The starting design is a 76-residue minibinder that lays its first helix across a sheet of its target and pairs its second strand with the target's last strand. The target is the thiamine biosynthesis protein ThiS from a Verrucomicrobiota bacterium.

Starting design: QPALIEDLEEFIEDLVDLINEARAEGKSASPAEVYASDPKESVLAAVRRAIREEGPPYNFRVYGGDKPPLRIERIQ

Target: MERLGHGAYRDVKIIVNGQSHSIADPQTIDGLVQELKLIPETLLIEHNGKALHRGEWQRRAMQDGDKIELIRVVAGG

Folding the sequences together gives this model.
């Protein structure tokens, strides 16, 4: 992976729920959630095997090859 | 009026701690521990067991008390 002067044209490839996904560099977990249009209040997110508290998402940057697991928790009813 | 969204967000924050504790012990999550003795404790205990015995992706249903079951599922 080469470092670029601006991230708009350099894709970083991450693995989201077992599938390849390209993102801008740099991008945070919070940015990924917004890009995927997910509902934050129902999500549990793991980054490279570490579950993240909601307050960490805006500070947790992603790198090439990172593994992200997105888990939705819903109430039945 | 049920406070399901508040309960769910608090539950998820508790889940984060439980997952990280299990991972620090070298365990994988699993659905095998998916029940408990009261509505909220049932959900936490069940998820703790699921997390400890079944790794990602998580596909399990959680039952407790007289409340509707919670589902925890990997997003496609």
């Amino acid at each position: 992976m080469e470092r670029l002067g601006h991230g708009a044209y350099r894709d970083v490839k991450i693995i989201v729920n077992g599938q390849s996904h390209s993102i801008a560099d740099p991008q945070t977990i919070d940015g990924l959630v917004q890009e995927l249009k997910l509902i934050p209040e129902t999500l549990l997110i793991e980054h490279n095997g570490k579950a993240l508290h909601r307050g960490e998402w805006q500070r947790r940057a992603m790198q090439d090859g990172d593994k992200i697991e997105l888990i939705r928790v819903v109430a039945g009813g | 009026q049920p406070a399901l969204i508040e309960d769910l967000e608090e539950f998820i924050e508790d889940l984060v701690d439980l997952i990280n504790e299990a991972r620090a012990e070298g365990k994988s999550a699993s659905p095998a521990e998916v029940y408990a003795s009261d509505p909220k404790e049932s959900v936490l205990a069940a998820v703790r067991r699921a997390i400890r015995e079944e790794g990602p992706p998580y596909n399990f249903r959680v039952y407790g008390g007289d409340k509707p079951p919670l589902r925890i599922e990997r997003i496609q």

The binder's Ile12, Val16 and Ile19 cover a patch around target Leu44 and Ala51, while binder residues 71 to 75 make backbone hydrogen bonds. All structures and binding effects here are computed, with no experimental measurements. Mutations are always in the binder, and each trial is compared with the working design, the best so far.

## Trial 1

Binder Glu13 hydrogen-bonds to target His53 and Arg54, Pro69 to target Gly76, and Leu44 to nothing on the target. Which way does binding move with glutamate 13 to aspartate, leucine 44 to isoleucine and proline 69 to isoleucine?

Prediction: It stays about flat, so the mutations are dropped. The shorter Asp13 keeps only the His53 bond, and the Gly76 bond disappears, suggesting it is dispensable.

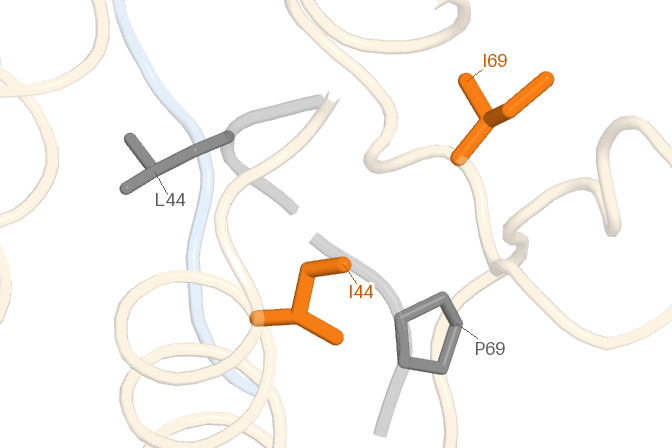
Leucine 44 and proline 69 to isoleucine, superimposed, with old side chains gray, new ones orange and target residues, where drawn, blue. Throughout, dashed lines are the polar contacts of just the one model drawn; the text goes by what most predictions agree on, which may be fewer bonds.

## Trial 2

Binder Tyr58 hydrogen-bonds to target Glu46 and touches target Ile71; Ala46 has no steady contact. Would tyrosine 58 to arginine with alanine 46 to valine make the binder better?

Prediction: Probably, yes, and both are kept. Arg58 forms a salt bridge with target Glu46 and touches target Glu69. A positive charge plausibly suits this acidic pair, though Val46 may contribute.

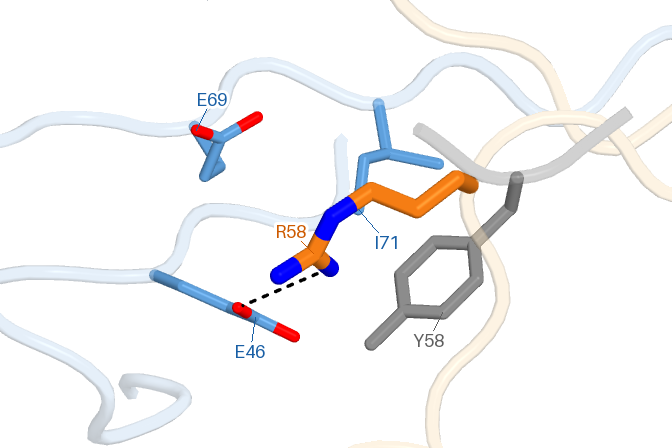
Tyrosine 58 to arginine, with target Glu46, Glu69 and Ile71.

## Trial 3

Binder Leu15 and Ile19 touch target Leu44, and binder Leu70 touches target Val73 and Ala75. Could you say whether leucine 15 to methionine, isoleucine 19 to leucine and leucine 70 to arginine are favourable?

Prediction: No, unfavourable. Leu19 keeps its contacts, but Met15 only grazes the target, Arg70 disengages and Arg58 loses its salt bridge. Poorer nonpolar packing may be responsible.

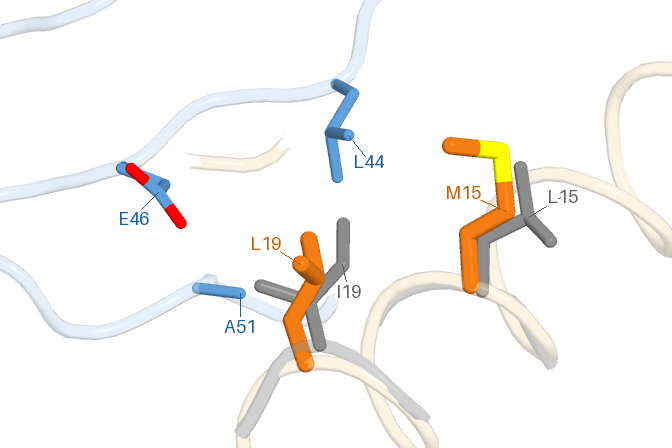
Leucine 15 to methionine and isoleucine 19 to leucine, with target Leu44 and Ala51.

## Trial 4

Binder Leu8 and Leu70 both rest against target Val73. Which way does binding move with leucine 8 to methionine and leucine 70 to phenylalanine?

Prediction: Downward. Met8 additionally reaches target Ala75, but Phe70 leaves Val73 and the binder's Arg58 bridge breaks. The ring may fit less well than leucine.

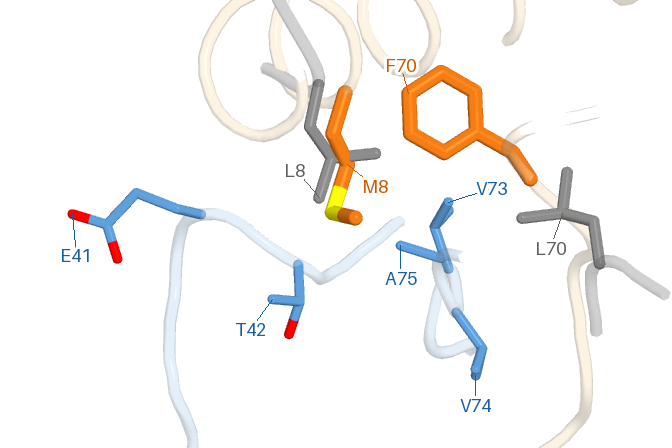
Leucine 8 to methionine and leucine 70 to phenylalanine, with target Thr42, Val73 and Ala75.

## Trial 5

Binder Leu8 touches target Thr42 and Val73, Val16 covers target Ala51 through His53, and Asn20 bonds to Ala51's backbone. Would leucine 8 to phenylalanine, valine 16 to isoleucine and asparagine 20 to isoleucine help?

Prediction: Probably not; it looks far worse. The binder shifts, detaching Phe8 and moving Ile16 and Ile20 to target Val73 and Ala75. Extra bulk and a lost hydrogen bond may unseat the helix.

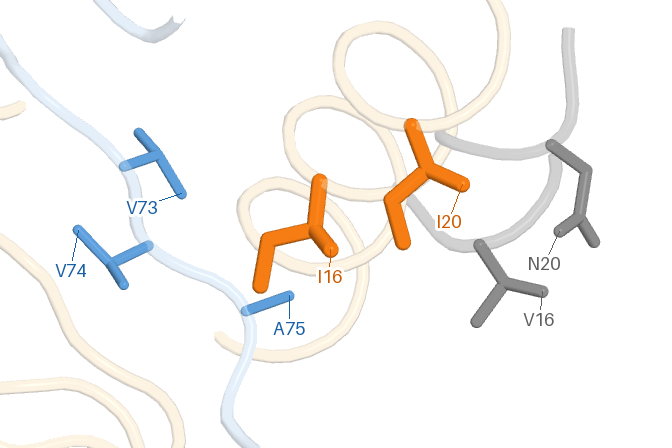
Valine 16 and asparagine 20 to isoleucine, superimposed, with target Val73 through Ala75.

## Trial 6

Binder Ile12 nestles among target Thr42, Leu43, Leu44 and Val73, Val16 covers target Ala51 through His53, and Lys27 has no steady contact. Are isoleucine 12 to threonine, valine 16 to alanine and lysine 27 to arginine favourable?

Prediction: No, strongly unfavourable. Thr12 merely brushes the surface and Ala16 reaches only Ala51. Smaller side chains probably leave the nonpolar patch underfilled.

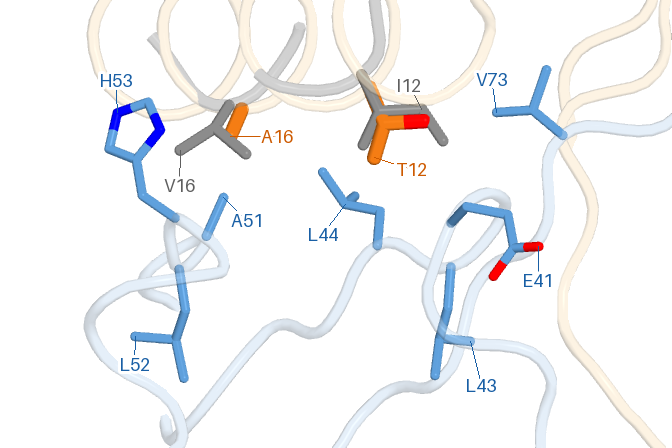
Isoleucine 12 to threonine and valine 16 to alanine, with target Leu44, Ala51 and Val73.

## Trial 7

Binder Ile12 and Ile72 touch target Val73, and Asn20 bonds to target Ala51. Which way does binding move with isoleucine 12 to proline, asparagine 20 to glutamine and isoleucine 72 to valine?

Prediction: Sharply downward. The binder cannot be placed reliably, so contacts offer no explanation. Proline may disrupt the helix, since it lacks a backbone amide hydrogen.

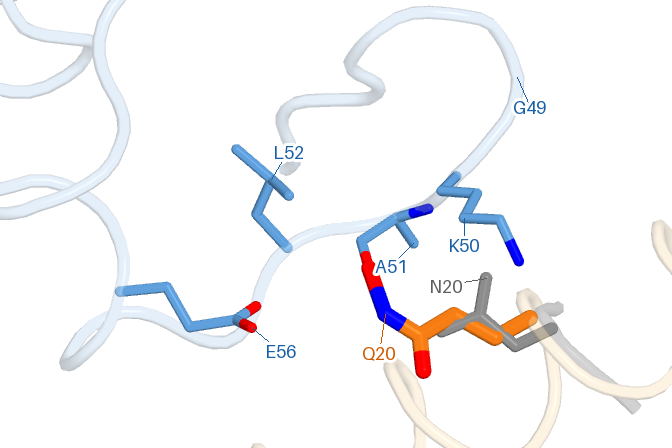
Asparagine 20 to glutamine, with target Lys50, Ala51 and Glu56.

## Trial 8

Binder Asn20 bonds to target Ala51, Arg74 bridges to target Glu69, and Ile75 lies against target Leu38, Leu70 and Arg72. Would asparagine 20 to glycine, arginine 74 to histidine and isoleucine 75 to leucine improve the binder?

Prediction: Probably not; it looks much worse. The pose shifts and all three positions lose steady contact, perhaps because helix and strand lose anchors together.

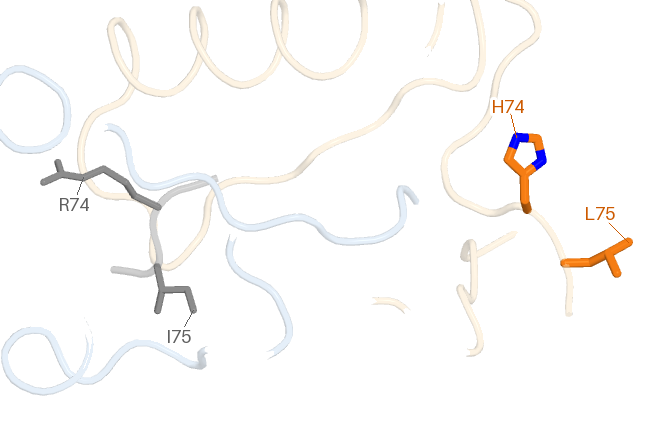
Arginine 74 to histidine and isoleucine 75 to leucine, superimposed.

## Trial 9

Neither Glu10 in the binder's first helix nor Ala36 in a loop steadily touches the target. Are glutamate 10 to arginine and alanine 36 to proline favourable?

Prediction: Yes, favourable, and both join the working design. Neither makes contact, although binder Arg58 gains a salt bridge to target Glu69. Proline might stiffen the loop, but the cause is unclear.

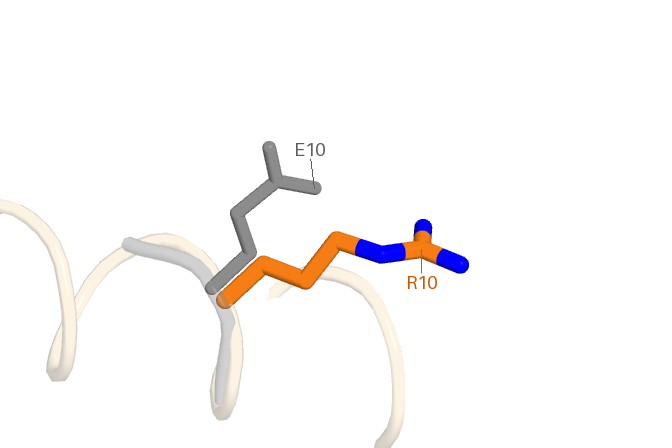
Glutamate 10 to arginine.

## Trial 10

Binder Val16 covers target Ala51 through His53, while Ala45 and Val62 lack steady contacts. Which way does binding move with valine 16 to alanine, alanine 45 to glutamate and valine 62 to isoleucine?

Prediction: Steeply downward. Ala16 retains only Ala51, and binder Arg58 loses its bridge to target Glu46. Alanine again seems too small.

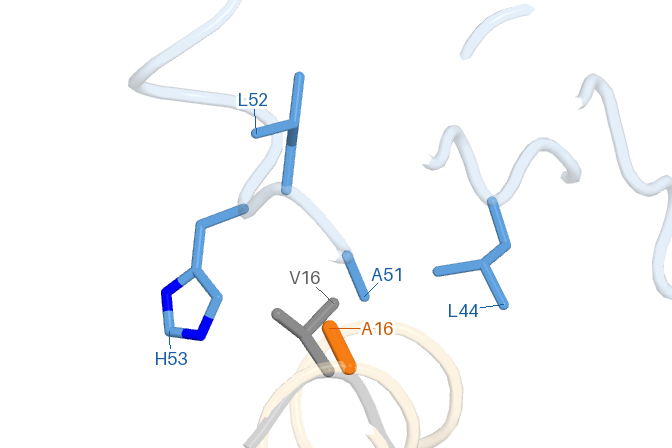
Valine 16 to alanine, with target Leu44 and Ala51 through His53.

## Trial 11

Binder Val16 and Asn20 meet target Ala51 from successive helical turns. Would valine 16 to alanine with asparagine 20 to arginine make the binder better?

Prediction: Probably not; it looks worse. The binder sits differently, with Ala16 on target Ala75 and Arg20 skimming target Ala75 and Gly76. Changing both neighbours may remove what positions the helix.

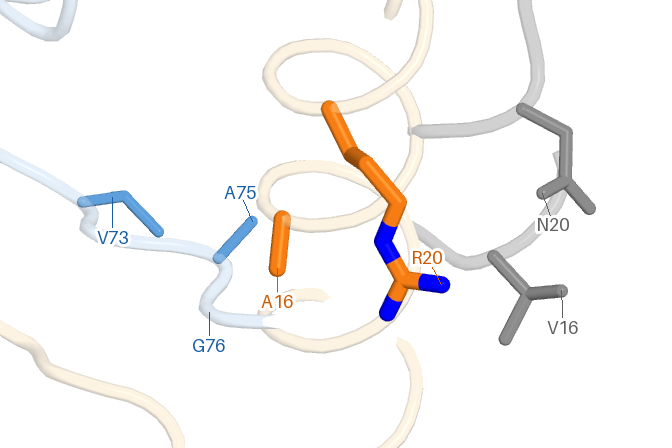
Valine 16 to alanine and asparagine 20 to arginine, superimposed, with target Val73, Ala75 and Gly76.

## Trial 12

Binder Val16 spans target Ala51 through His53; the binder's loop residue Asp38 has no steady contact. Are valine 16 to alanine and aspartate 38 to leucine favourable?

Prediction: No, highly unfavourable. Ala16 holds only Ala51, and binder Ile19 leaves target Leu44. Ala16 has now fared poorly with four sets of companions, which implicates it without isolating it.

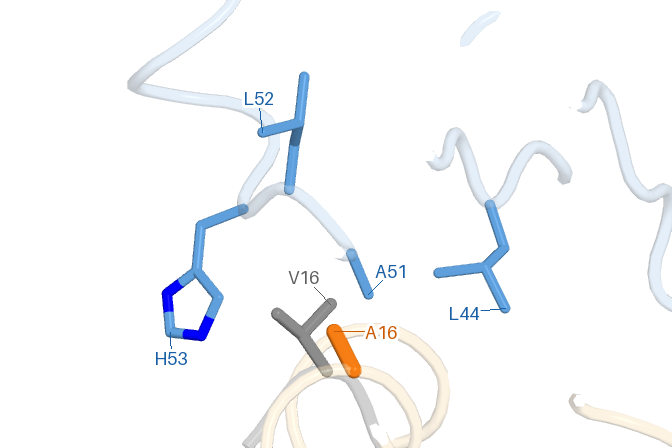
Valine 16 to alanine, beside target Leu44 and Ala51 through His53.

## Trial 13

Binder Asn20 bonds to target Ala51, while Glu25 and Gly64 lack steady contacts. Which way does binding move with asparagine 20 to arginine, glutamate 25 to alanine and glycine 64 to leucine?

Prediction: Upward, and all three are kept. Arg20 preserves the Ala51 bond and bridges to target Glu56, despite target Lys50 nearby. Leu64 reaches from its loop to target Gly76. Either could help, and trial 11 suggests Arg20 may need Val16 beside it.

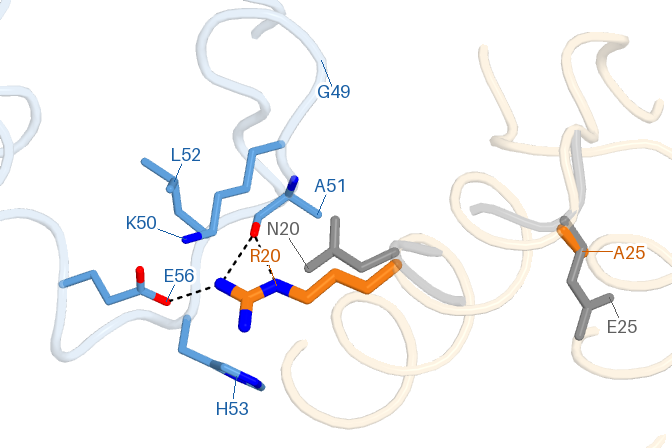
Asparagine 20 to arginine and glutamate 25 to alanine, with target Lys50, Ala51 and Glu56.

## Trial 14

Binder Leu64 touches target Gly76, and Arg74 bonds to target Asn17 and Glu69. Would leucine 64 to serine with arginine 74 to histidine help?

Prediction: Probably not; it looks far worse. Ser64 loses contact, while His74 gives up the Asn17 bond and trades the Glu69 salt bridge for a hydrogen bond. Shorter and mostly neutral, histidine likely replaces arginine poorly.

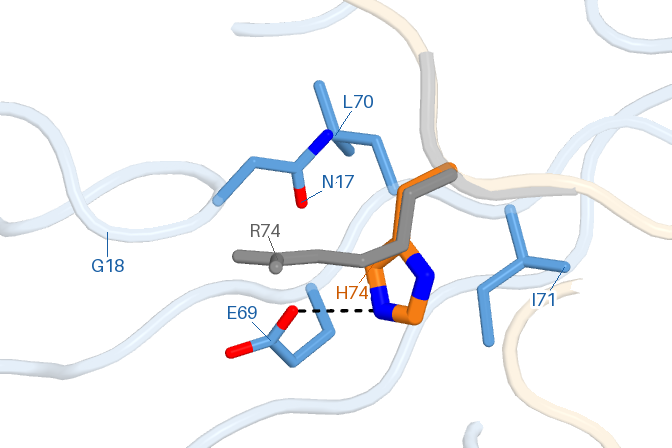
Arginine 74 to histidine, with target Asn17, Glu69 and Ile71.

## Trial 15

Binder Glu13 bonds to target His53 and Arg54, and binder Leu70 touches target Ala75. Could you say whether glutamate 13 to histidine and leucine 70 to glutamine are favourable?

Prediction: No, very unfavourable. No dependable pose emerges, so blaming lost hydrogen bonds or nonpolar packing is conjecture.

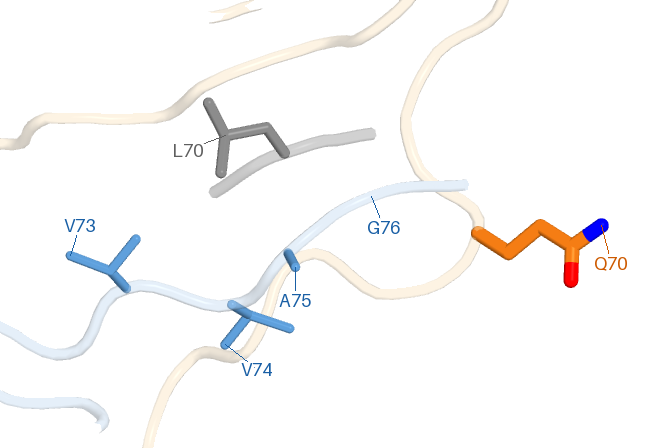
Leucine 70 to glutamine, laid onto the earlier pose, with target Val73 through Gly76.

## Trial 16

Binder Glu13 bonds to target His53, while Arg20 and Arg23 bridge to target Glu56 and Glu46. Which way does binding move with glutamate 13 to aspartate, arginine 20 to glutamate and arginine 23 to glutamate?

Prediction: Far downward. Asp13 loses the His53 bond and Glu20 pairs with target Lys50, but Glu23 faces Glu46. Repulsion there is a likely contributor.

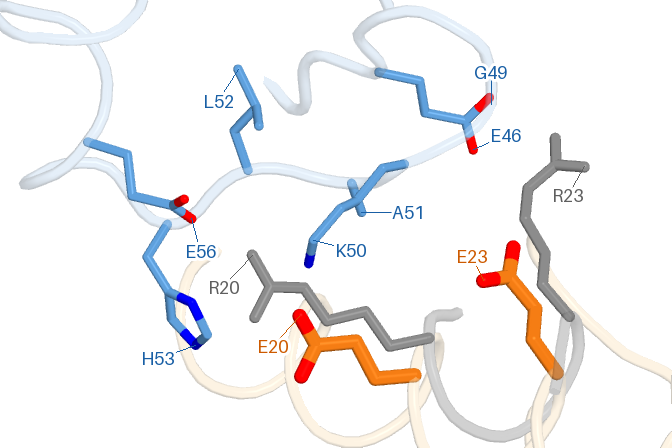
Arginines 20 and 23 to glutamate, with target Glu46, Lys50 and Glu56.

## Trial 17

Binder Glu13 bonds to target His53 and Arg54, and Ile75 lies against target Leu38, Leu70 and Arg72. Would glutamate 13 to lysine with isoleucine 75 to glutamate improve the binder?

Prediction: Probably not; it looks much worse. Lys13 loses both bonds. Glu75 keeps its contacts and adds a bridge to Arg72, but placing charge against leucines may cost more than that repays.

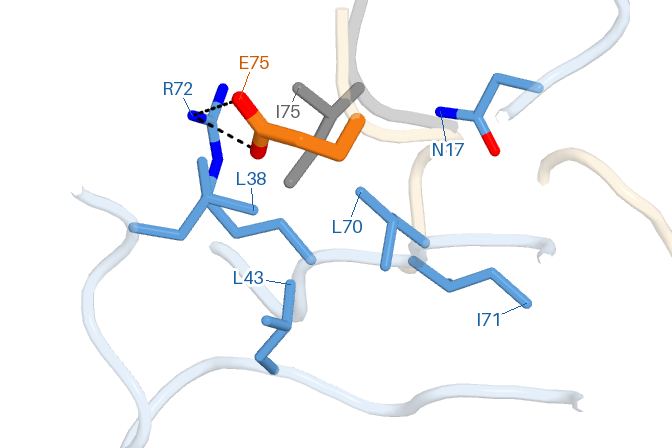
Isoleucine 75 to glutamate, with target Leu38, Leu70 and Arg72.

## Trial 18

Binder Leu4 grazes target Gly77, Asp17 bonds to target His53, and Glu73 pairs backbones with target Arg72. Are leucine 4 to aspartate, aspartate 17 to glycine and glutamate 73 to arginine favourable?

Prediction: No, strongly unfavourable. Asp4 disengages, Gly17 loses the His53 bond, and Arg73 keeps its pairing but brings like charge beside Arg72. Repulsion and a more flexible helix may both matter.

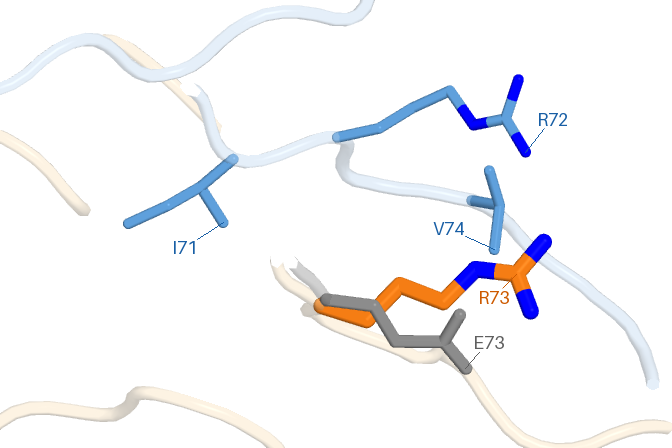
Glutamate 73 to arginine, with target Ile71, Arg72 and Val74.

## The resulting design

The best design, from trial 13, carries Arg10, Arg20, Ala25, Pro36, Val46, Arg58 and Leu64. It is predicted to bind far better than the start, with a confidently modelled interface.

Final design: QPALIEDLERFIEDLVDLIREARAAGKSASPAEVYPSDPKESVLAVVRRAIREEGPPRNFRVYLGDKPPLRIERIQ

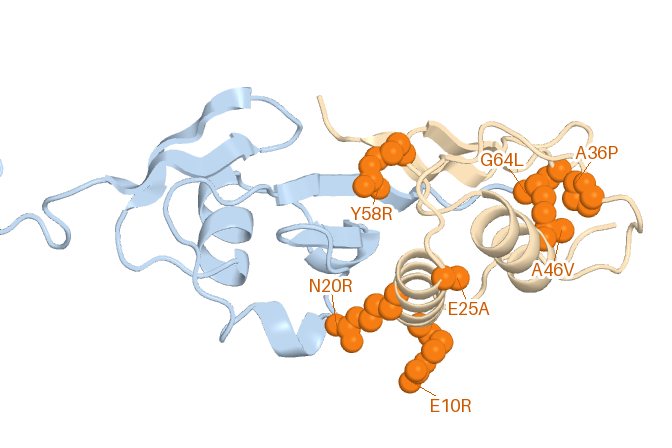
The final complex, with target pale blue, binder pale orange and mutated side chains as orange spheres.

## What the target wants

Because mutations came in groups, preferences at single positions are inferences. The predictions favour a nonpolar helix face of binder Leu8, Ile12, Leu15, Val16 and Ile19, with the strongest case for Val16. Around it, they favour acidic binder residues 13 and 17 near target His53, and arginines at 20, 23, 58 and 74 facing target Glu56, Glu46 and Glu69. Along the paired strand and nearby loops, they favour aliphatic side chains at binder positions 64, 70, 72 and 75.

They disfavour shrinking binder residues 12 or 16, putting proline or glycine in the contact helix, making 70 or 75 polar, using histidine at 74, and setting like charges against target Glu46 or Arg72.